A lone aspartate ends an otherwise uncharged strand of the target, the nitrogen regulatory protein P-II from Bacillota. The starting minibinder, 63 residues long, pairs a strand of its own with this one and lays two helices over the neighbouring hydrophobic surface. Every structure and effect on binding described here is computed rather than measured.

Target: MNIRAYIIWTHSKEWRAIKLLVLILKKVQRMDDIIKQLAEAGVKGGTILDGTGMAKSLVNMEELPIFDMLKALLADEEKEACKVMLFVLKQDQVQDAKTAIKEVIGDLTAPNTGIMFTVPIDDIEGLRG

Starting binder: SEEERIARIKEEIMELLKDQGDNLRIIARFLEKFIKTEKQARKFLEFLANLLRDGKLRSFNNH

Co-folded model of the target and the binder:
Amino acid sequence: MNIRAYIIWTHSKEWRAIKLLVLILKKVQRMDDIIKQLAEAGVKGGTILDGTGMAKSLVNMEELPIFDMLKALLADEEKEACKVMLFVLKQDQVQDAKTAIKEVIGDLTAPNTGIMFTVPIDDIEGLRG
Amino acid sequence: SEEERIARIKEEIMELLKDQGDNLRIIARFLEKFIKTEKQARKFLEFLANLLRDGKLRSFNNH
């Protein structure tokens, strides 16, 4: 394999990477607007969890890192309504999805907006069955 | 063995989610990689089942 072919191969593989975009949404009234904006950006589907009181449900999910993070992030607002929105995205969709979300709810550093991050999810088997 | 019991519970999870969109099944499969014990697997199954029963979990596809 020559060096040019290796560079093309590694770049192509990186673009196929799958990411989980996690949005903990405190502005729950904007959820439908977010879904619409994401659809316009090409995001084909998602998962929505009612985050209200979820921290208690997660207490027994010890040593599951993503649930430990969610438990910590949801602990402050157990009585407040919130949604956990989850999107399985290709790496090349992540920035457009983040931009679409920010167009609806603004910069997430603002108070009472939410938290957004990505997690890699490679090597998924048995999805279709 | 415990590994066999964990694998059976993971199959129960996929059966639970069989009518959900690809998004949720992918997420569940990913999270199952972090399950180390039968107790964790059973708690994950119960967690998903309770959320679905209570209407607190939904998935969608935009085609």
């Amino acid at each position: 394999m020559n060096i040019r072919a290796y560079i093309i191969w590694t770049h192509s593989k990186e673009w196929r990477a799958i990411k989980l975009l996690v949005l903990i949404l405190k502005k729950v009234q904007r959820m439908d607007d977010i879904i619409k904006q994401l659809a316009e950006a090409g995001v084909k589907g998602g998962t929505i969890l009612d985050g209200t009181g979820m921290a208690k449900s997660l207490v027994n999910m010890e040593e599951l890192p993503i649930f430990d993070m969610l438990k910590a992030l949801l602990a402050d607002e157990e009585k407040e309504a919130c949604k956990v929105m989850l999107f399985v995205l290709k790496q090349d969709q992540v920035q457009d999805a983040k931009t679409a979300i920010k167009e609806v709810i603004g910069d997430l550093t603002a108070p009472n907006t939410g938290i957004m991050f990505t997690v890699p999810i490679d090597d998924i088997e048995g999805l279709r069955g | 063995s415990e590994e066999e019991r964990i694998a059976r519970i993971k199959e129960e999870i996929m059966e639970l989610l069989k009518d959900q969109g690809d998004n949720l099944r992918i997420i569940a499969r990913f999270l199952e990689k972090f399950i180390k014990t039968e107790k964790q697997a059973r708690k994950f199954l119960e967690f998903l089942a309770n959320l679905l029963r209570d209407g607190k979990l939904r998935s969608f596809n935009n085609h």

Each mutant is made from the parent, the best design so far, and all substitutions are in the binder.

The first mutant has arginine in place of Lys56, a loop residue that lies against target Asp50 and shares a backbone hydrogen bond with it. Predicted affinity goes up, and this mutant becomes the parent. Arginine adds a salt bridge to Asp50 and hydrogen bonds to the target backbone at Asp50 and Thr52. Its broad guanidinium group probably engages several acceptors more readily than lysine's amine.

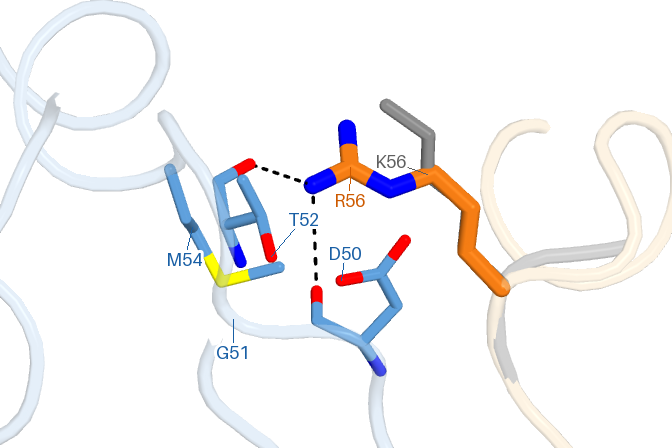
Arginine in place of Lys56 near target Asp50 and Thr52, with the old side chain gray, the new one orange and target residues blue. Here and below, any dashes link polar atoms that lie close in one sampled model; the text follows the consensus of the predictions, so the two can differ.

Phenylalanine is next put in place of Arg56, the salt-bridge partner of target Asp50. Affinity is estimated to be far lower than the parent's. The ring packs against target Asp50 and Gly53 and the backbone pairing survives, but the lost polar side-chain bonds apparently matter more.

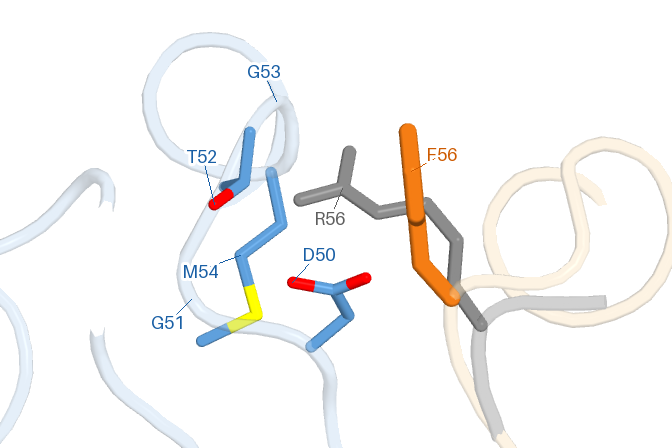
Phenylalanine in place of Arg56, near target Asp50 and Gly53.

Histidine in place of Phe60 alters a strand residue that touches target Ile35, Gly45, Gly46, Ile48 and Phe87. This binder substantially underperforms the parent in the prediction. Histidine keeps the backbone bond to Gly46 but packs only on the two isoleucines, and its polar ring is probably ill suited to so hydrophobic a patch.

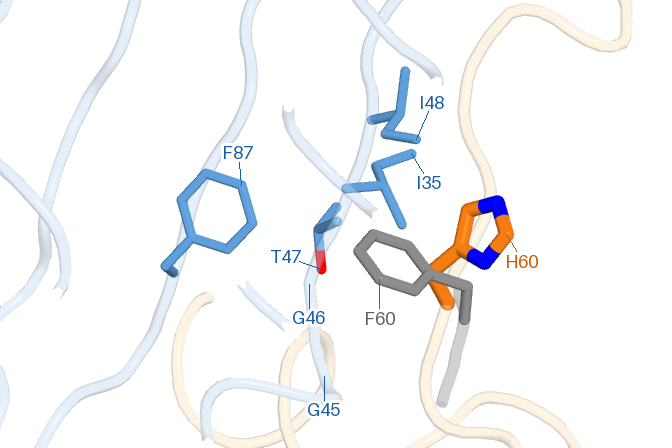
Histidine in place of Phe60, near target Ile35, Ile48 and Phe87.

On the second helix, arginine goes in place of Ile26, which rests on target Val88 and Leu127. The computed effect is unfavorable. Arginine retains both contacts and reaches target Ile124, but may pay for holding a charge among nonpolar side chains.

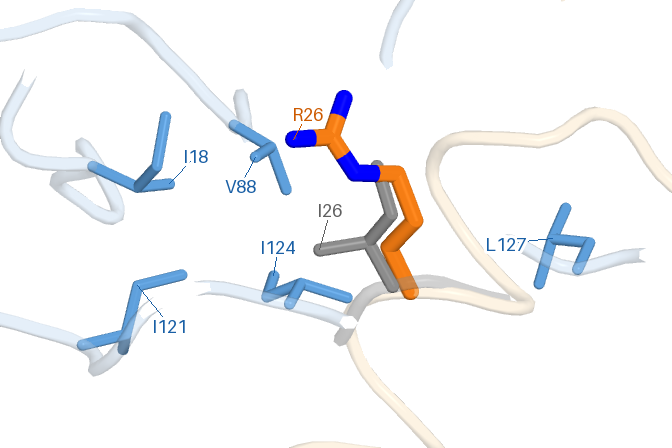
Arginine in place of Ile26, near target Val88, Ile124 and Leu127.

One mutant combines glutamate in place of Phe30, which covers target Ile121 and Ile124, with lysine in place of Arg56, the partner of target Asp50. The pair sharply reduces predicted binding. Glutamate touches only Ile121, and lysine forms no salt bridge. Reverting position 56 undoes the earlier gain, and a charge against the isoleucines plausibly adds to the cost.

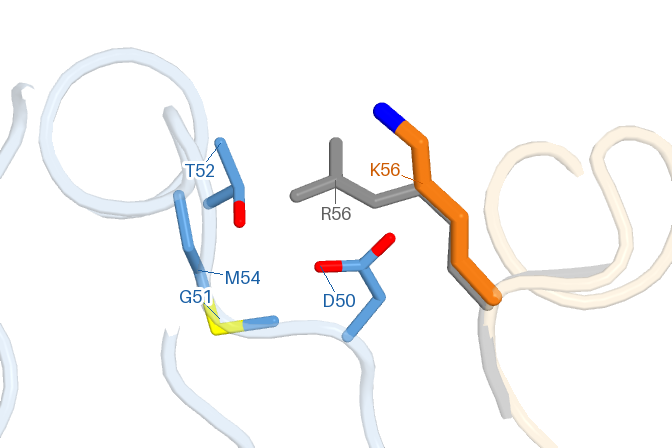
Lysine in place of Arg56, near target Asp50 and Thr52.

Isoleucine in place of Lys33 changes a residue that only grazes target Asp122, Asp123 and Ile124. Predicted affinity falls steeply. Isoleucine packs on Ile124, so contacts alone do not explain the drop, though losing a positive charge beside two aspartates may.

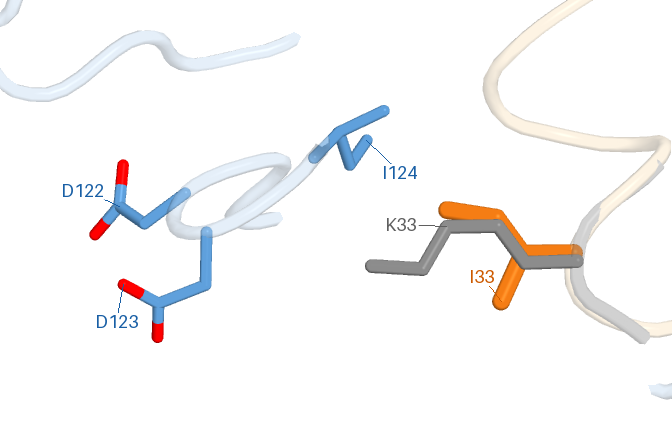
Isoleucine in place of Lys33, near target Asp122, Asp123 and Ile124.

Isoleucine is also tried in place of Phe60, amid target Ile35, Ile48 and Phe87. Estimated affinity is higher than the parent's, and the substitution is carried forward with Arg56. Isoleucine keeps the backbone bond and all the packing except that on target Gly45. Taken with histidine, this suggests that the site wants hydrophobicity rather than a ring, and β-branching may also steady the strand.

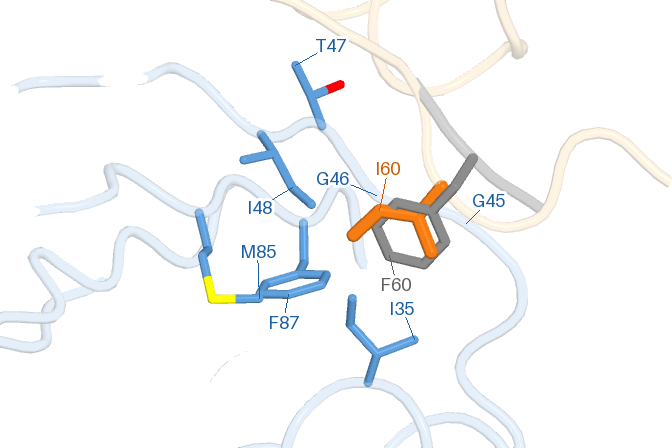
Isoleucine in place of Phe60, near target Ile35, Ile48 and Phe87.

Another mutant carries tyrosine in place of Asn23 and histidine in place of Lys39. The asparagine packs on target Gly46 and Val88 and hydrogen-bonds to Thr47, while the lysine pairs with target Glu62. The modelled binder performs far worse than the parent. It docks differently, with tyrosine on target Leu64, Val119 and Pro120 and histidine lacking a steady partner. Tyrosine may be too bulky for the original site, but the two effects cannot be separated.

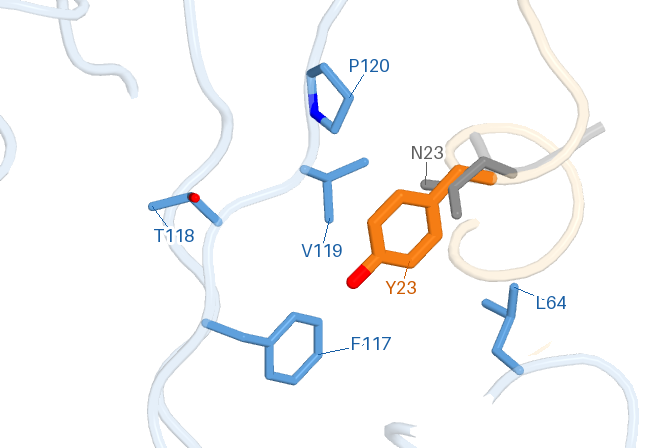
Tyrosine in place of Asn23, near target Leu64, Val119 and Pro120, with the old binder laid onto the new pose.

Methionine in place of Arg56 revisits the contact with target Asp50 and Thr52. The exchange is computed to be strongly unfavorable. Like phenylalanine, methionine packs on Asp50 and Gly53 with no polar side-chain bonds, so length and flexibility seem insufficient here.

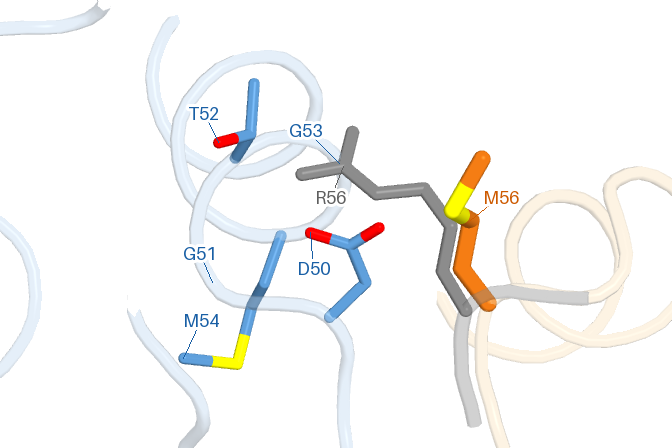
Methionine in place of Arg56, near target Asp50 and Gly53.

Methionine is then put in place of Ile27, which sits against target Leu20, Leu86 and Val88. This greatly weakens predicted binding. No reliable docked arrangement emerges, so the new contacts are unknown, but the patch may need a compact, branched side chain.

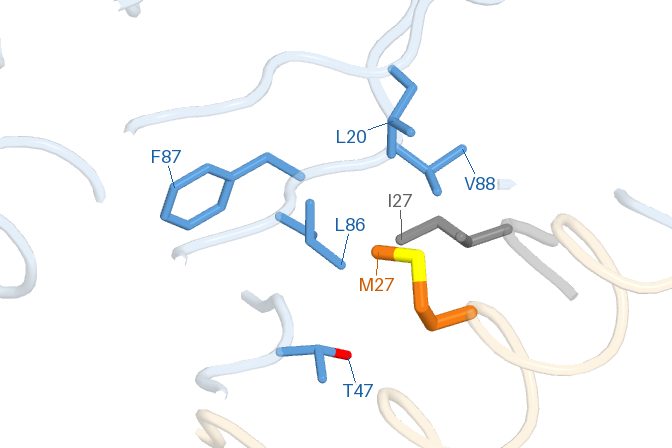
Methionine in place of Ile27, near target Leu20, Leu86 and Val88.

Threonine in place of Asn23 shortens the residue that bonds to both the side chain and backbone of target Thr47. Predicted affinity drops a long way. Threonine bonds to the backbone of target Gly46 instead and loses Thr47 and Val88, probably for want of the amide's reach.

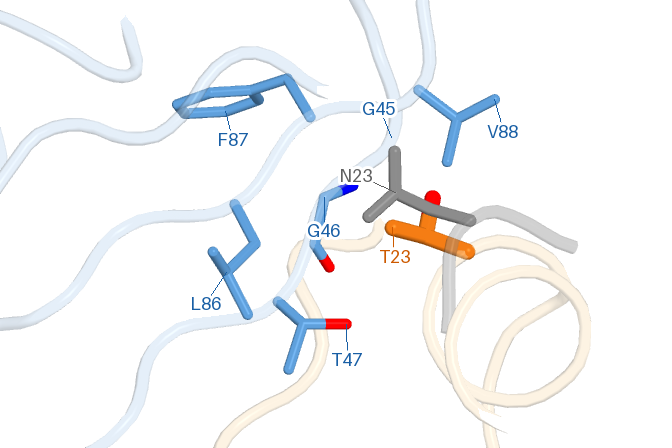
Threonine in place of Asn23, near target Gly46, Thr47 and Val88.

Serine in place of the same Asn23 comes with glutamate in place of Arg25, which has no steady target contact. Affinity is estimated to be below the parent's. Serine merely touches target Gly46, while glutamate forms a salt bridge with target Arg128. That bridge may partly offset the missing bonds to Thr47, although neither substitution is tested alone.

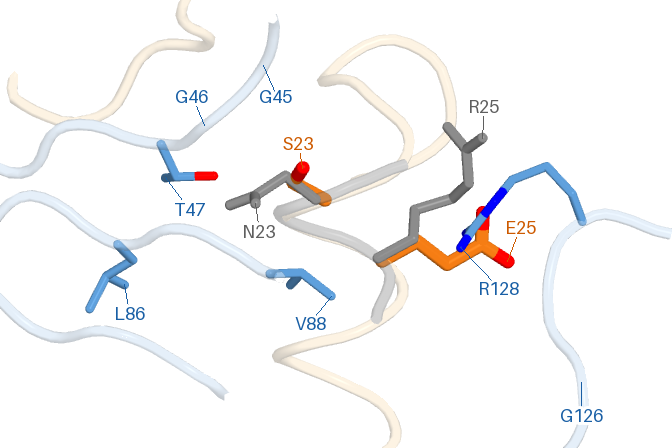
Serine in place of Asn23 and glutamate in place of Arg25, near target Gly46, Thr47 and Arg128.

On the third helix, alanine goes in place of Phe47, which packs on target Leu58, Met61 and Phe67. The prediction puts this binder far behind the parent. The complex cannot be modelled with confidence, which suggests that the ring is an anchor that a methyl group cannot replace.

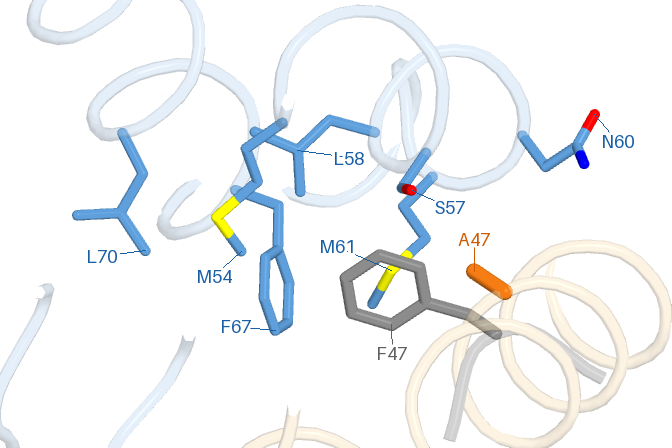
Alanine in place of Phe47, near target Leu58, Met61 and Phe67.

Histidines are introduced in place of Phe44, which brushes target Leu64, and Leu51, which packs on target Leu49 and Met54. The combination is predicted to be unfavorable. His44 contacts target Met61 and Leu64, while His51 keeps Leu49 but loses Met54. Either polar ring could be a poor match for these nonpolar neighbours.

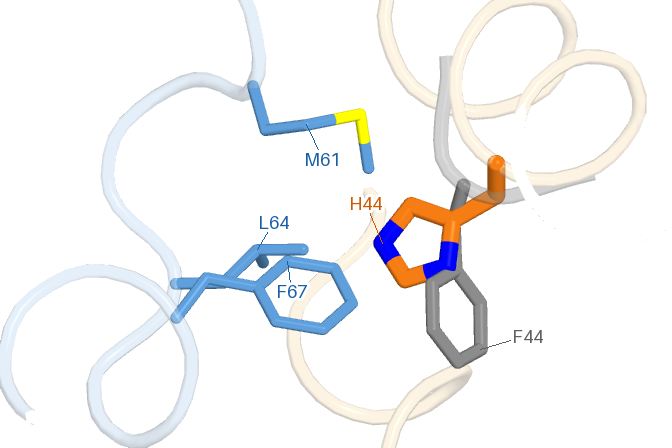
Histidine in place of Phe44, near target Met61, Leu64 and Phe67.

Phenylalanine in place of Arg29, which lies on target Leu127, is paired with tyrosine in place of Lys43, which skims target Met61 and Glu62. Together they cut modelled binding severely. Phenylalanine meets target Val88, Ile121 and Ile124, and tyrosine meets Asn60, but the binder shifts, its Asn23 leaving target Gly46 and Val88 and its Ile27 leaving Leu20. The new packing seems to come at the expense of established contacts, with neither substitution clearly to blame.

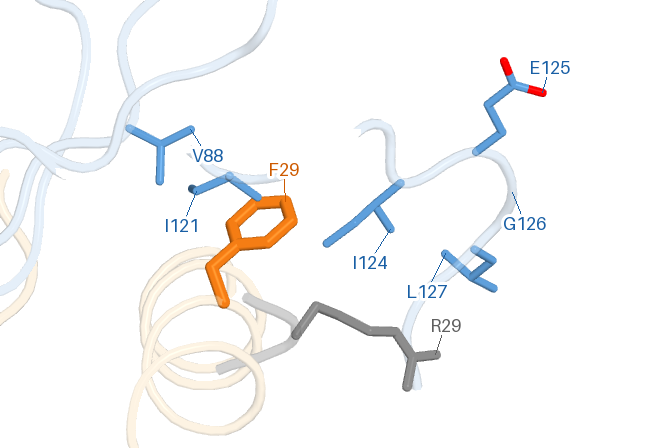
Phenylalanine in place of Arg29, near target Val88, Ile121 and Ile124.

Tyrosine in place of Leu51, the contact for target Leu49 and Met54, is combined with aspartate in place of Ser59, which scarcely reaches target Gly46. Predicted affinity rises, and both are kept. Unlike histidine, tyrosine preserves both hydrophobic contacts, and it also packs on target Asp50 and bonds to its backbone, where Arg56 gives up a bond. Aspartate hydrogen-bonds to target Thr47. Either or both could account for the gain.

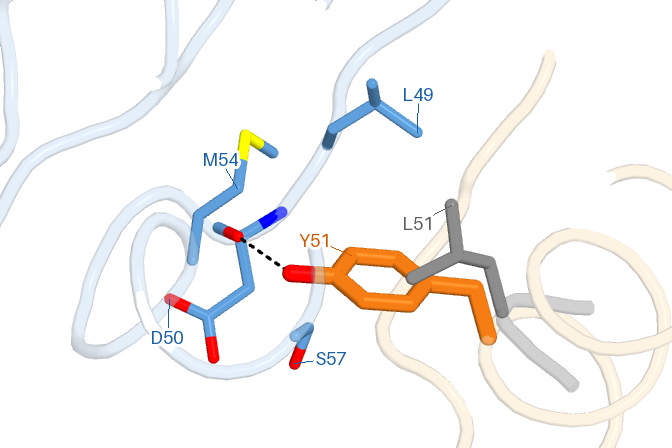
Tyrosine in place of Leu51, near target Leu49, Asp50 and Met54.

This mutant, carrying Tyr51, Arg56, Asp59 and Ile60, is the best overall. It is predicted to bind far better than the starting design, and its interface is modelled with confidence.

Final binder: SEEERIARIKEEIMELLKDQGDNLRIIARFLEKFIKTEKQARKFLEFLANYLRDGRLRDINNH

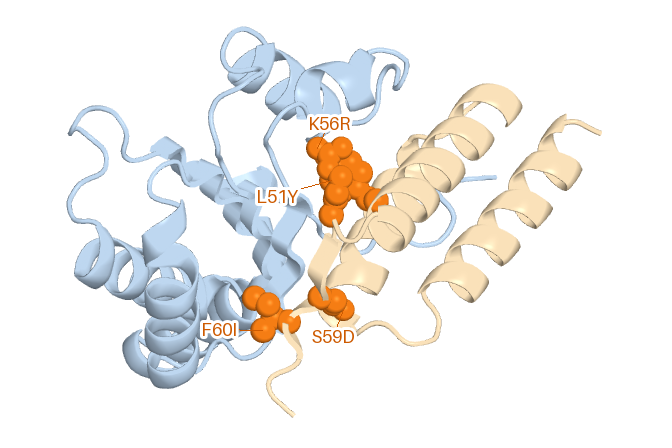
The final complex, with the target pale blue, the binder pale orange and side chains that differ from the start as orange spheres.

The predictions favor a binder that pairs its backbone with target Gly46, Ile48 and Asp50 and matches the chemistry on either side. The polar anchors are arginine at binder position 56, for target Asp50 and Thr52, and asparagine at 23, for Thr47, with lysine at 33 beside the target's aspartates. The hydrophobic anchors are isoleucine at 60, for target Ile35 and Ile48, isoleucines at 26 and 27 around target Val88, and phenylalanine at 47, for target Leu58, Met61 and Phe67. Phenylalanine at 30 appears worth keeping, and tyrosine at 51 and aspartate at 59 are supported only as a pair. The predictions disfavor polar or charged groups on the hydrophobic patches, nonpolar replacements at 33 or 56, reshaping the side chains at 23, 27 or 47, and added bulk that moves the binder off these anchors.